# Mutational analysis of an antibody Fv against a DUF4325 domain-containing protein

The target is a DUF4325 domain-containing protein from Alphaproteobacteria. Its site is mostly helical and mixes hydrophobic and charged side chains.

Target sequence: MVVRALDHVRQCYSSADGAVINHVLRDAFAQDSKVTLSFDGVVDIPSSFVNAALVPLLDEVSFDWLKSHLAVVDANRQIADMVRRCLGNASRTNAA

Starting Fv: VH: QVQLQESGPGLVKPSQTLSLTCSFSGFSFTTVFVQVGWIRQPSGKGLEWLAYIFSNGDARYNPSLKSRLTISKDTSKNQVSLKITSVTAADTAVYFCARDRHGSFDYWGQGTLVTVSS VL: DIQMTQSTSSLSASVGDRVTITCRASQRIDAFLAWYQQKPGKAVKLLIYYAFMLQSGVPSRFSGSGSGTDYTLTISSLQQEDFATYFCQQSGSRPLTFGQGTKLEIK

Structure prediction before any mutation:
């Protein structure tokens, strides 16, 4: 299943924008074991967006599980680095 | 259609163990990001979250009560159970089970009153 | 633990009024906030999740807003069936915690 971020929010800035994407991803995972999140049309994202959209998924699933079940596509280097950093930081905090 | 229903003893004596069962239908408890949990409300008071359980069997508890709580599931029966040990009058409340999605309880049971009294 | 404060325990209002109910978190909760309606003898009803998302089947006169620590539930034109107790709840951190409730009464 493919989730295009800008189909659900006007931009990927606020924690409220992130909460919408988190909702959509949770619903997508209820239907499909693998989900693709597309940042097509998105220029950059702040940590507040990622911490609301993706980090809460780690409450139930491991970072390793998420890496194998969630694909991030159409992400430039800033977006990919922000996603990796926020998920990596949250995963280390949970493991510690 | 999602439905949840609590069943419990009605009356429990102090120091005994309170056992509650939530029976549900209308959704699959086999996918990620769906939890079933328990919330209680003492008469005329606010709501207190007790615990929830993930479809994989992992549980999370309110730390103020964790030493006395056990939540479990029986997937074959579409049931989730809660036990509270060493009850006192402070455990008198209406007990709700509810489905948690998106960090919010989107469907609740009607609640079952449990009174702890000698 | 994140404490949720509803500073108003009761409100009086008339049918047709615009009503706001407020909720404050002791820490930032990043829009992980829900609003519930409770009436005697009825199951608790989810109105709003993620601070502003309207639950399916909830009338559009209900809306949520806020950010950081301060959140509001708005009823744009109060109806007879809206007299109830309203609770906020945060899910940004465990334990999940609820506000004390705001009872909306007929004026």
């Amino acid at each position: 299943m493919v989730v295009r971020a800008l189909d659900h929010v006007r931009q990927c800035y606020s924690s409220a924008d992130g909460a919408v994407i988190n909702h959509v991803l949770r619903d997508a995972f209820a239907q499909d074991s693998k989900v693709t999140l597309s940042f097509d049309g998105v220029v950059d994202i702040p940590s507040s967006f990622v911490n609301a959209a993706l980090v809460p998924l780690l409450d139930e699933v491991s970072f390793d599980w998420l890496k194998s079940h969630l694909a991030v596509v159409d992400a430039n280097r800033q977006i990919a680095d922000m996603v990796r950093r926020c998920l990596g930081n949250a995963s280390r905090t949970n493991a510690a | 259609q999602v439905q949840l229903q609590e069943s419990g003893p009605g009356l429990v004596k102090p120091s005994q163990t309170l056992s509650l069962t939530c029976s549900f239908s209308g959704f699959s408890f086999t996918t990620v990001f769906v939890q079933v949990g328990w919330i209680r409300q003492p008469s005329g008071k606010g709501l207190e979250w007790l615990a929830y359980i993930f479809s994989n069997g992992d549980a999370r508890y309110n730390p103020s009560l964790k030493s006395r709580l056990t939540i479990s599931k029986d997937t074959s029966k579409n049931q989730v159970s809660l036990k509270i040990t060493s009850v006192t009058a402070a455990d008198t409340a209406v007990y709700f089970c509810a489905r948690d999605r998106h960090g919010s309880f989107d469907y609740w049971g009607q609640g079952t009153l449990v009174t702890v009294s000698s | 633990d994140i404490q949720m404060t509803q500073s108003t325990s009761s409100l009086s209002a008339s049918v047709g009024d615009r009503v706001t109910i407020t909720c404050r978190a002791s820490q930032r909760i990043d829009a992980f906030l829900a609003w519930y309606q409770q009436k005697p003898g009825k199951a608790v009803k989810l109105l709003i999740y993620y601070a502003f998302m309207l639950q399916s089947g909830v009338p559009s006169r209900f809306s949520g807003s806020g950010s950081g620590t301060d959140y509001t539930l708005t009823i744009s034109s109060l109806q007879q069936e809206d007299f109830a107790t309203y609770f906020c709840q945060q899910s940004g951190s465990r334990p999940l915690t609820f506000g004390q409730g705001t009872k909306l009464e007929i004026k």

All structures and binding effects described here are computed predictions, not measurements. Numbering runs sequentially along each chain, and binder residues are marked heavy or light.

Initially, heavy F33 lies against target R26, F29, L57, E60 and V61, while heavy R101 and light R94 form salt bridges with target D27 and D59, respectively. Each mutant is built on and compared with the reference, the best design so far.

## Heavy Q35N, F54L and G103L

With heavy Q35N, F54L and G103L, predicted affinity rises sharply over the starting design. Heavy Q35 only grazes target E60, whereas the shorter asparagine hydrogen-bonds to it. Heavy L54 preserves the phenylalanine's packing against E60, and heavy L103 reaches target R26, where glycine has no stable contact. The new contacts plausibly outweigh a lost backbone hydrogen bond from heavy F33 to target E60, although no mutation is isolated. All three carry forward.

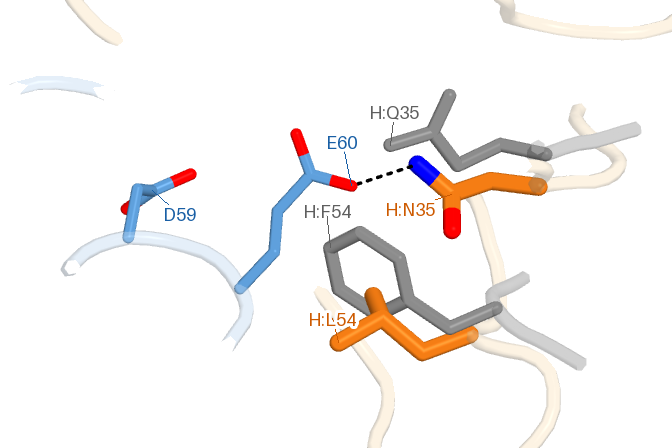
Heavy F54L and Q35N near target D59 and E60, with old side chains gray, new ones orange and target residues blue. These views use one predicted model apiece and draw its polar contacts as dashes; the text goes by what most predictions agree on, which may be fewer bonds.

## Heavy L54F and R101G, light Q55K

The predicted effect of heavy L54F and R101G with light Q55K is a large reduction in binding. The mutant cannot be placed reliably, so its contacts are unknown. Glycine cannot replace the salt bridge from heavy R101 to target D27, a possible cause that is inseparable from the other mutations.

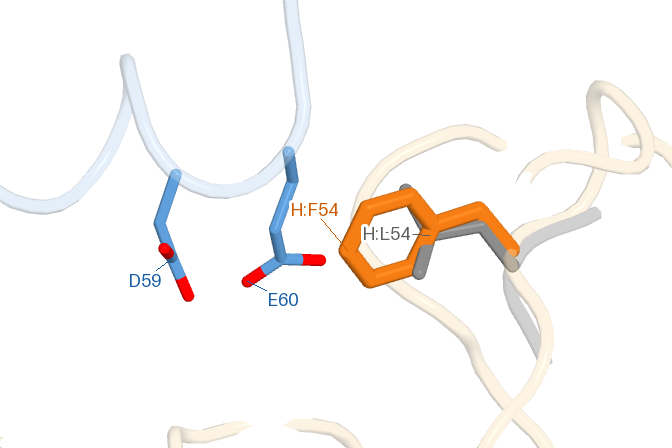
Heavy L54F beside target D59 and E60.

## Light Y50R

Light Y50R is predicted to weaken binding relative to the reference. Arginine retains the tyrosine's contact with target A19 and hydrogen bond to N22, but loses its packing against H23 and approaches the positive R26. Light F32 also leaves target A52. Lost packing and charge repulsion may both contribute.

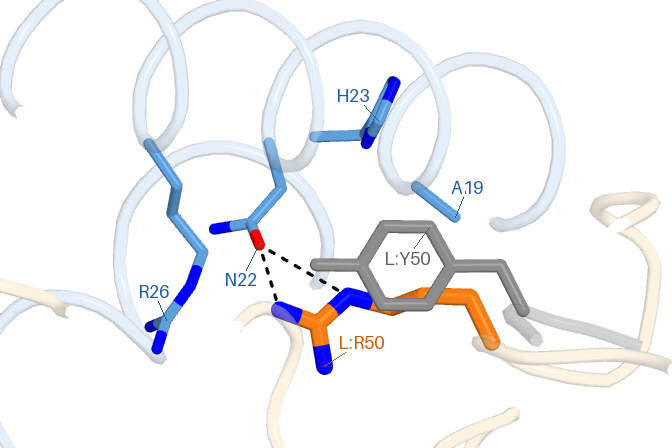
Light Y50R with target A19, N22, H23 and R26.

## Light A31V and Q55R

Together, light A31V and Q55R strengthen modelled binding. The larger valine rests against target S15, where alanine has no lasting contact, while light D30 gives up its own contact with S15. Light position 55 engages the target steadily in neither form. Valine offers the more visible explanation, but the credit cannot be divided, and both mutations enter the reference.

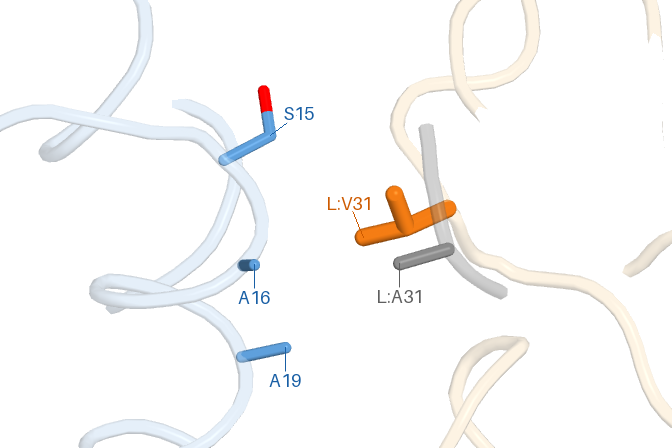
Light A31V near target S15, A16 and A19.

## Heavy F33W, light F32I and F52V

For heavy F33W with light F32I and F52V, predicted affinity falls steeply. No dependable complex emerges. In the reference, heavy F33 occupies the patch around target F29, light F32 covers target A52 and P56, and light F52 covers target A16 and V20. Tryptophan may crowd the first surface while the smaller residues underfill the others.

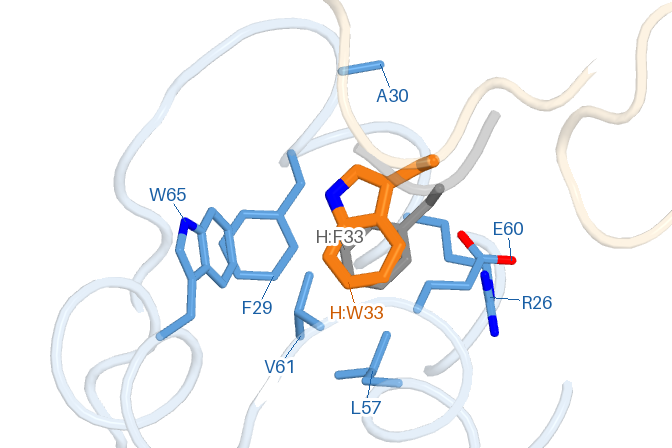
Heavy F33W with target R26, F29, A30, L57, E60, V61 and W65.

## Light S93G

The computed effect of light S93G is roughly neutral. Neither residue contacts the target consistently, suggesting that the hydroxyl contributes little. Heavy V32 gains contact with target F29 without evident benefit, and the mutation is not retained.

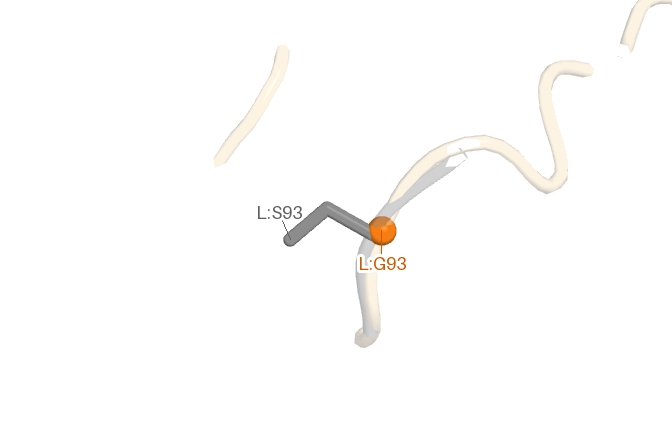
Light S93G, with no target residue close enough to draw.

## Heavy N35G and R101D, light V31D

Heavy N35G and R101D with light V31D are predicted to weaken binding greatly. The mutant's pose is uncertain, but the replaced side chains supply, respectively, a hydrogen bond to target E60, a salt bridge to D27 and packing against S15. Heavy D101 might additionally repel target D27.

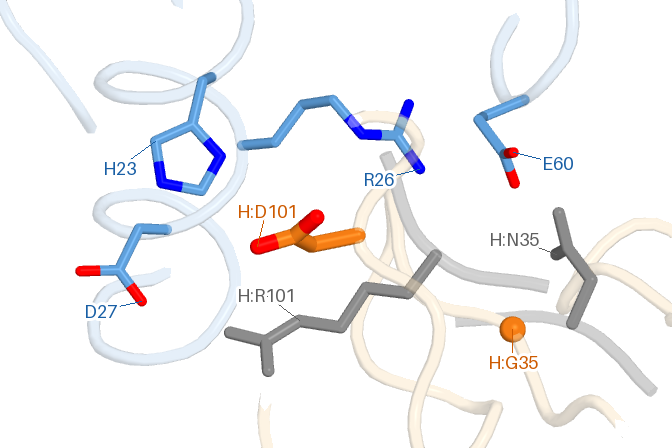
Heavy R101D and N35G with target H23, R26, D27 and E60.

## Heavy N35D, light V31A and F32M

Combining heavy N35D with light V31A and F32M greatly weakens modelled binding. Heavy D35 puts a negative charge beside target E60 in place of a hydrogen bond, a likely penalty. Light A31 only brushes target S15, which valine contacts, while light M32 preserves the contacts with target A52 and P56. Elsewhere, light M53 leaves target V20, and a new hydrogen bond from heavy Y52 to target D59 does not compensate.

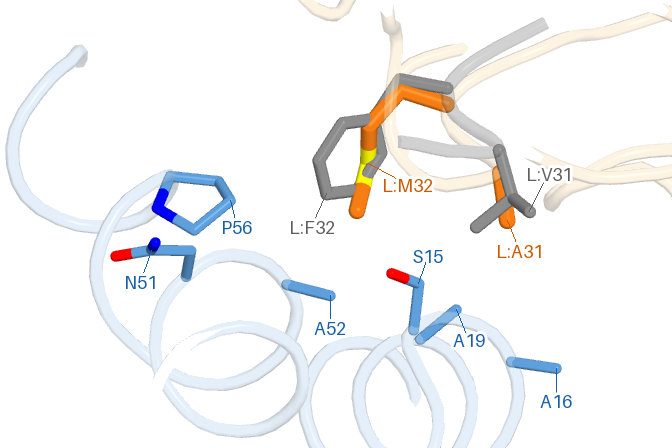
Light F32M and V31A with target S15, A16, A19, N51, A52 and P56.

## Heavy V32L and F33R

For heavy V32L and F33R, expected affinity falls far below the reference. Heavy R33 abandons the phenylalanine's patch to touch target A30 and pair with D27. Heavy L32 keeps valine's contact with target W65, takes over F29, L57, E60 and V61, and makes a backbone hydrogen bond to R26. Light M53 again loses target V20. Despite the new contacts, leucine may be a poor substitute for the aromatic ring.

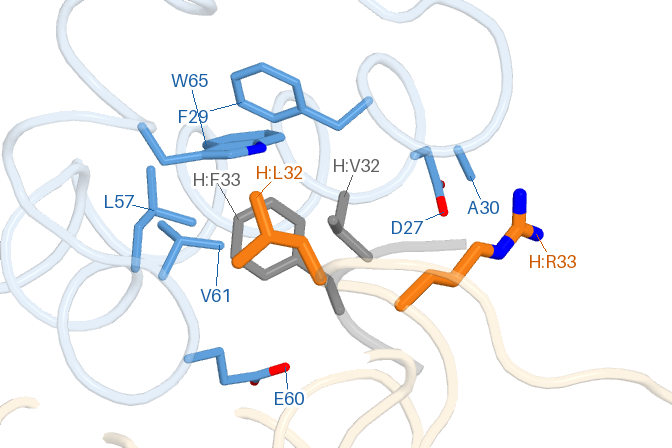
Heavy F33R and V32L with target D27, F29, A30, L57, E60, V61 and W65.

## Heavy L103D

The predicted effect of heavy L103D is a large loss of binding. Aspartate exchanges leucine's packing against target R26 for a salt bridge, but also sits near target E60. Repulsion and the cost of stripping water from a carboxylate probably exceed the value of the ion pair.

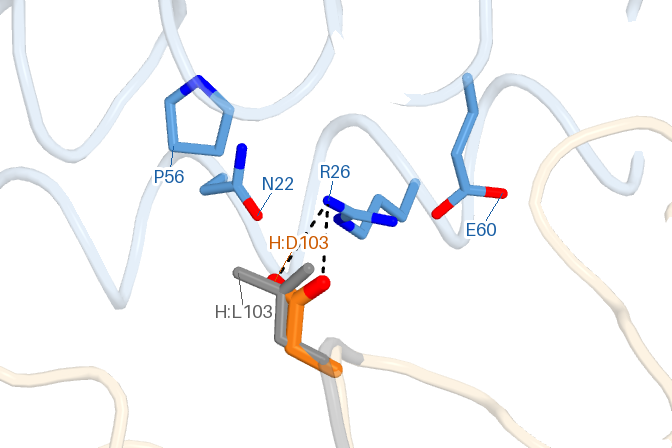
Heavy L103D with target N22, R26, P56 and E60.

## Heavy F33I

Heavy F33I is predicted to bind much more weakly than the reference. No trustworthy pose results. This single mutation suggests that hydrophobicity alone is insufficient: branched isoleucine probably cannot span target R26, F29, L57, E60 and V61 as the flat ring does.

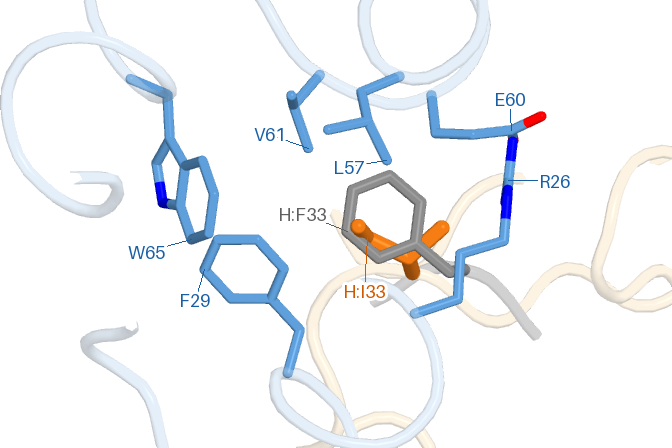
Heavy F33I with target R26, F29, L57, E60, V61 and W65.

## Heavy D100Y

Heavy D100Y strengthens modelled binding. The aspartate lies near the similarly charged target E60, whereas tyrosine makes no persistent target contact. The gain therefore seems to come from relieving repulsion, and the mutation joins the reference.

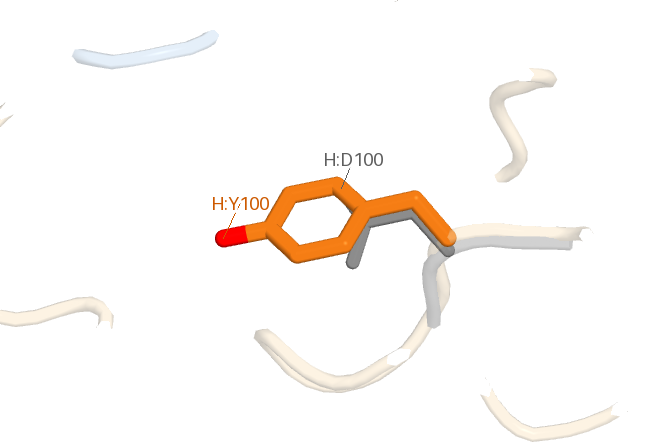
Heavy D100Y, with no target residue near enough to be shown.

## Light Y50R in the heavy Y100 background

For light Y50R on the updated reference, predicted affinity falls sharply. The pose shifts, and arginine trades the tyrosine's contacts with target A19 and N22 for a hydrogen bond to H23 and a salt bridge to D27. Heavy Y52 gains contacts with target D59, but heavy N35 and R60 lose their hydrogen bonds and heavy F33 leaves target R26. The new interactions apparently do not repay this disruption.

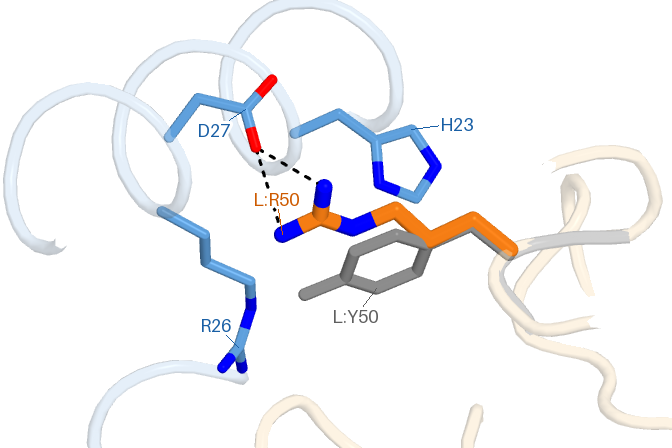
Light Y50R with target H23, R26 and D27, the old binder overlaid on the new pose.

## Heavy N35K and H102S, light M53L

The computed effect of heavy N35K and H102S with light M53L is a large reduction in binding. Lysine replaces the hydrogen bond to target E60 with salt bridges to D59 and E60. However, heavy S102 loses histidine's hydrogen bond to target D27 and scarcely reaches H23 and R26, while light L53 retains little of methionine's packing against target V20 and H23. These losses may dominate, though the lysine's own effect is unresolved.

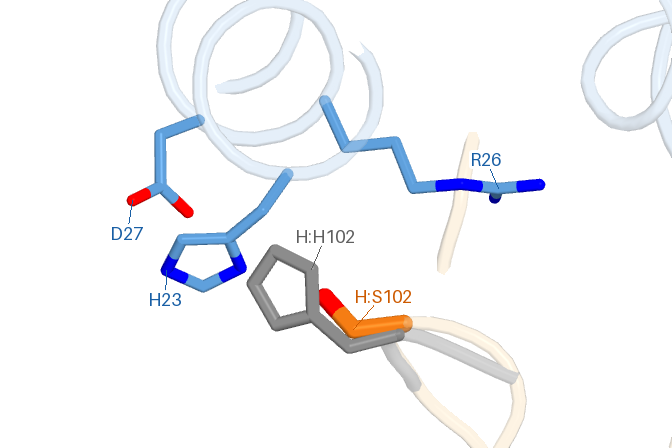
Heavy H102S with target H23, R26 and D27.

## Light V31T, M53H and R94K

Light V31T, M53H and R94K are predicted to weaken binding severely. In a shifted pose, light T31 hydrogen-bonds to target H23 instead of resting against S15, and light H53 loses target V20 and H23. Light K94 keeps the salt bridge to target D59 but not arginine's hydrogen bond to its backbone. Heavy R101 also loses its salt bridge and heavy H102 its packing, so the penalty probably involves both chains.

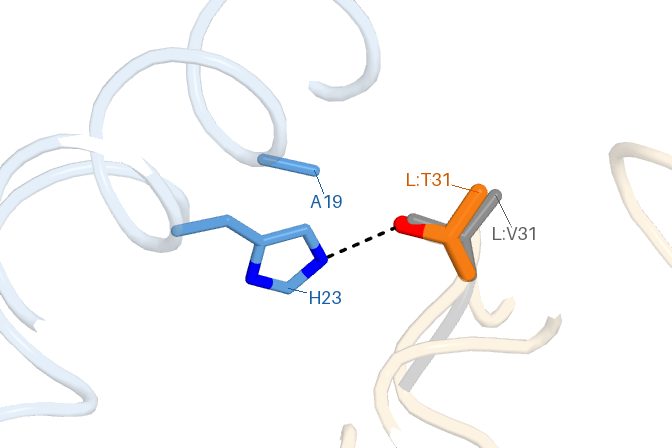
Light V31T with target A19 and H23, the old binder overlaid on the new pose.

## The resulting design and the target's preferences

The best design combines heavy Q35N, F54L, D100Y and G103L with light A31V and Q55R. It has a confidently modelled interface and is predicted to bind far better than the starting Fv.

Final Fv: VH: QVQLQESGPGLVKPSQTLSLTCSFSGFSFTTVFVNVGWIRQPSGKGLEWLAYILSNGDARYNPSLKSRLTISKDTSKNQVSLKITSVTAADTAVYFCARYRHLSFDYWGQGTLVTVSS VL: DIQMTQSTSSLSASVGDRVTITCRASQRIDVFLAWYQQKPGKAVKLLIYYAFMLRSGVPSRFSGSGSGTDYTLTISSLQQEDFATYFCQQSGSRPLTFGQGTKLEIK

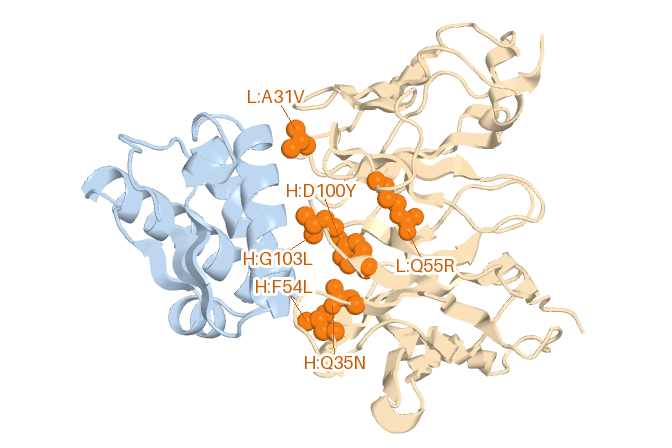
The final complex, with the target pale blue, the binder pale orange and side chains that differ from the start as orange spheres.

The predictions favor phenylalanine at heavy 33, against target F29, L57 and V61, and tyrosine at light 50, against target A19, N22 and H23. Near target E60 they favor uncharged residues over aspartate, namely tyrosine at heavy 100 and leucine at heavy 103. Single mutations support each of these choices.

Combined mutations more tentatively support hydrogen bonding from heavy N35 to target E60, heavy R101 and H102 opposite target D27, and light R94 opposite target D59. They also suggest keeping hydrophobic side chains at light 31, 32, 52 and 53.

The models disfavor acidic residues near target E60, replacement of well-packed aromatic rings, and salt bridges gained at the expense of existing packing.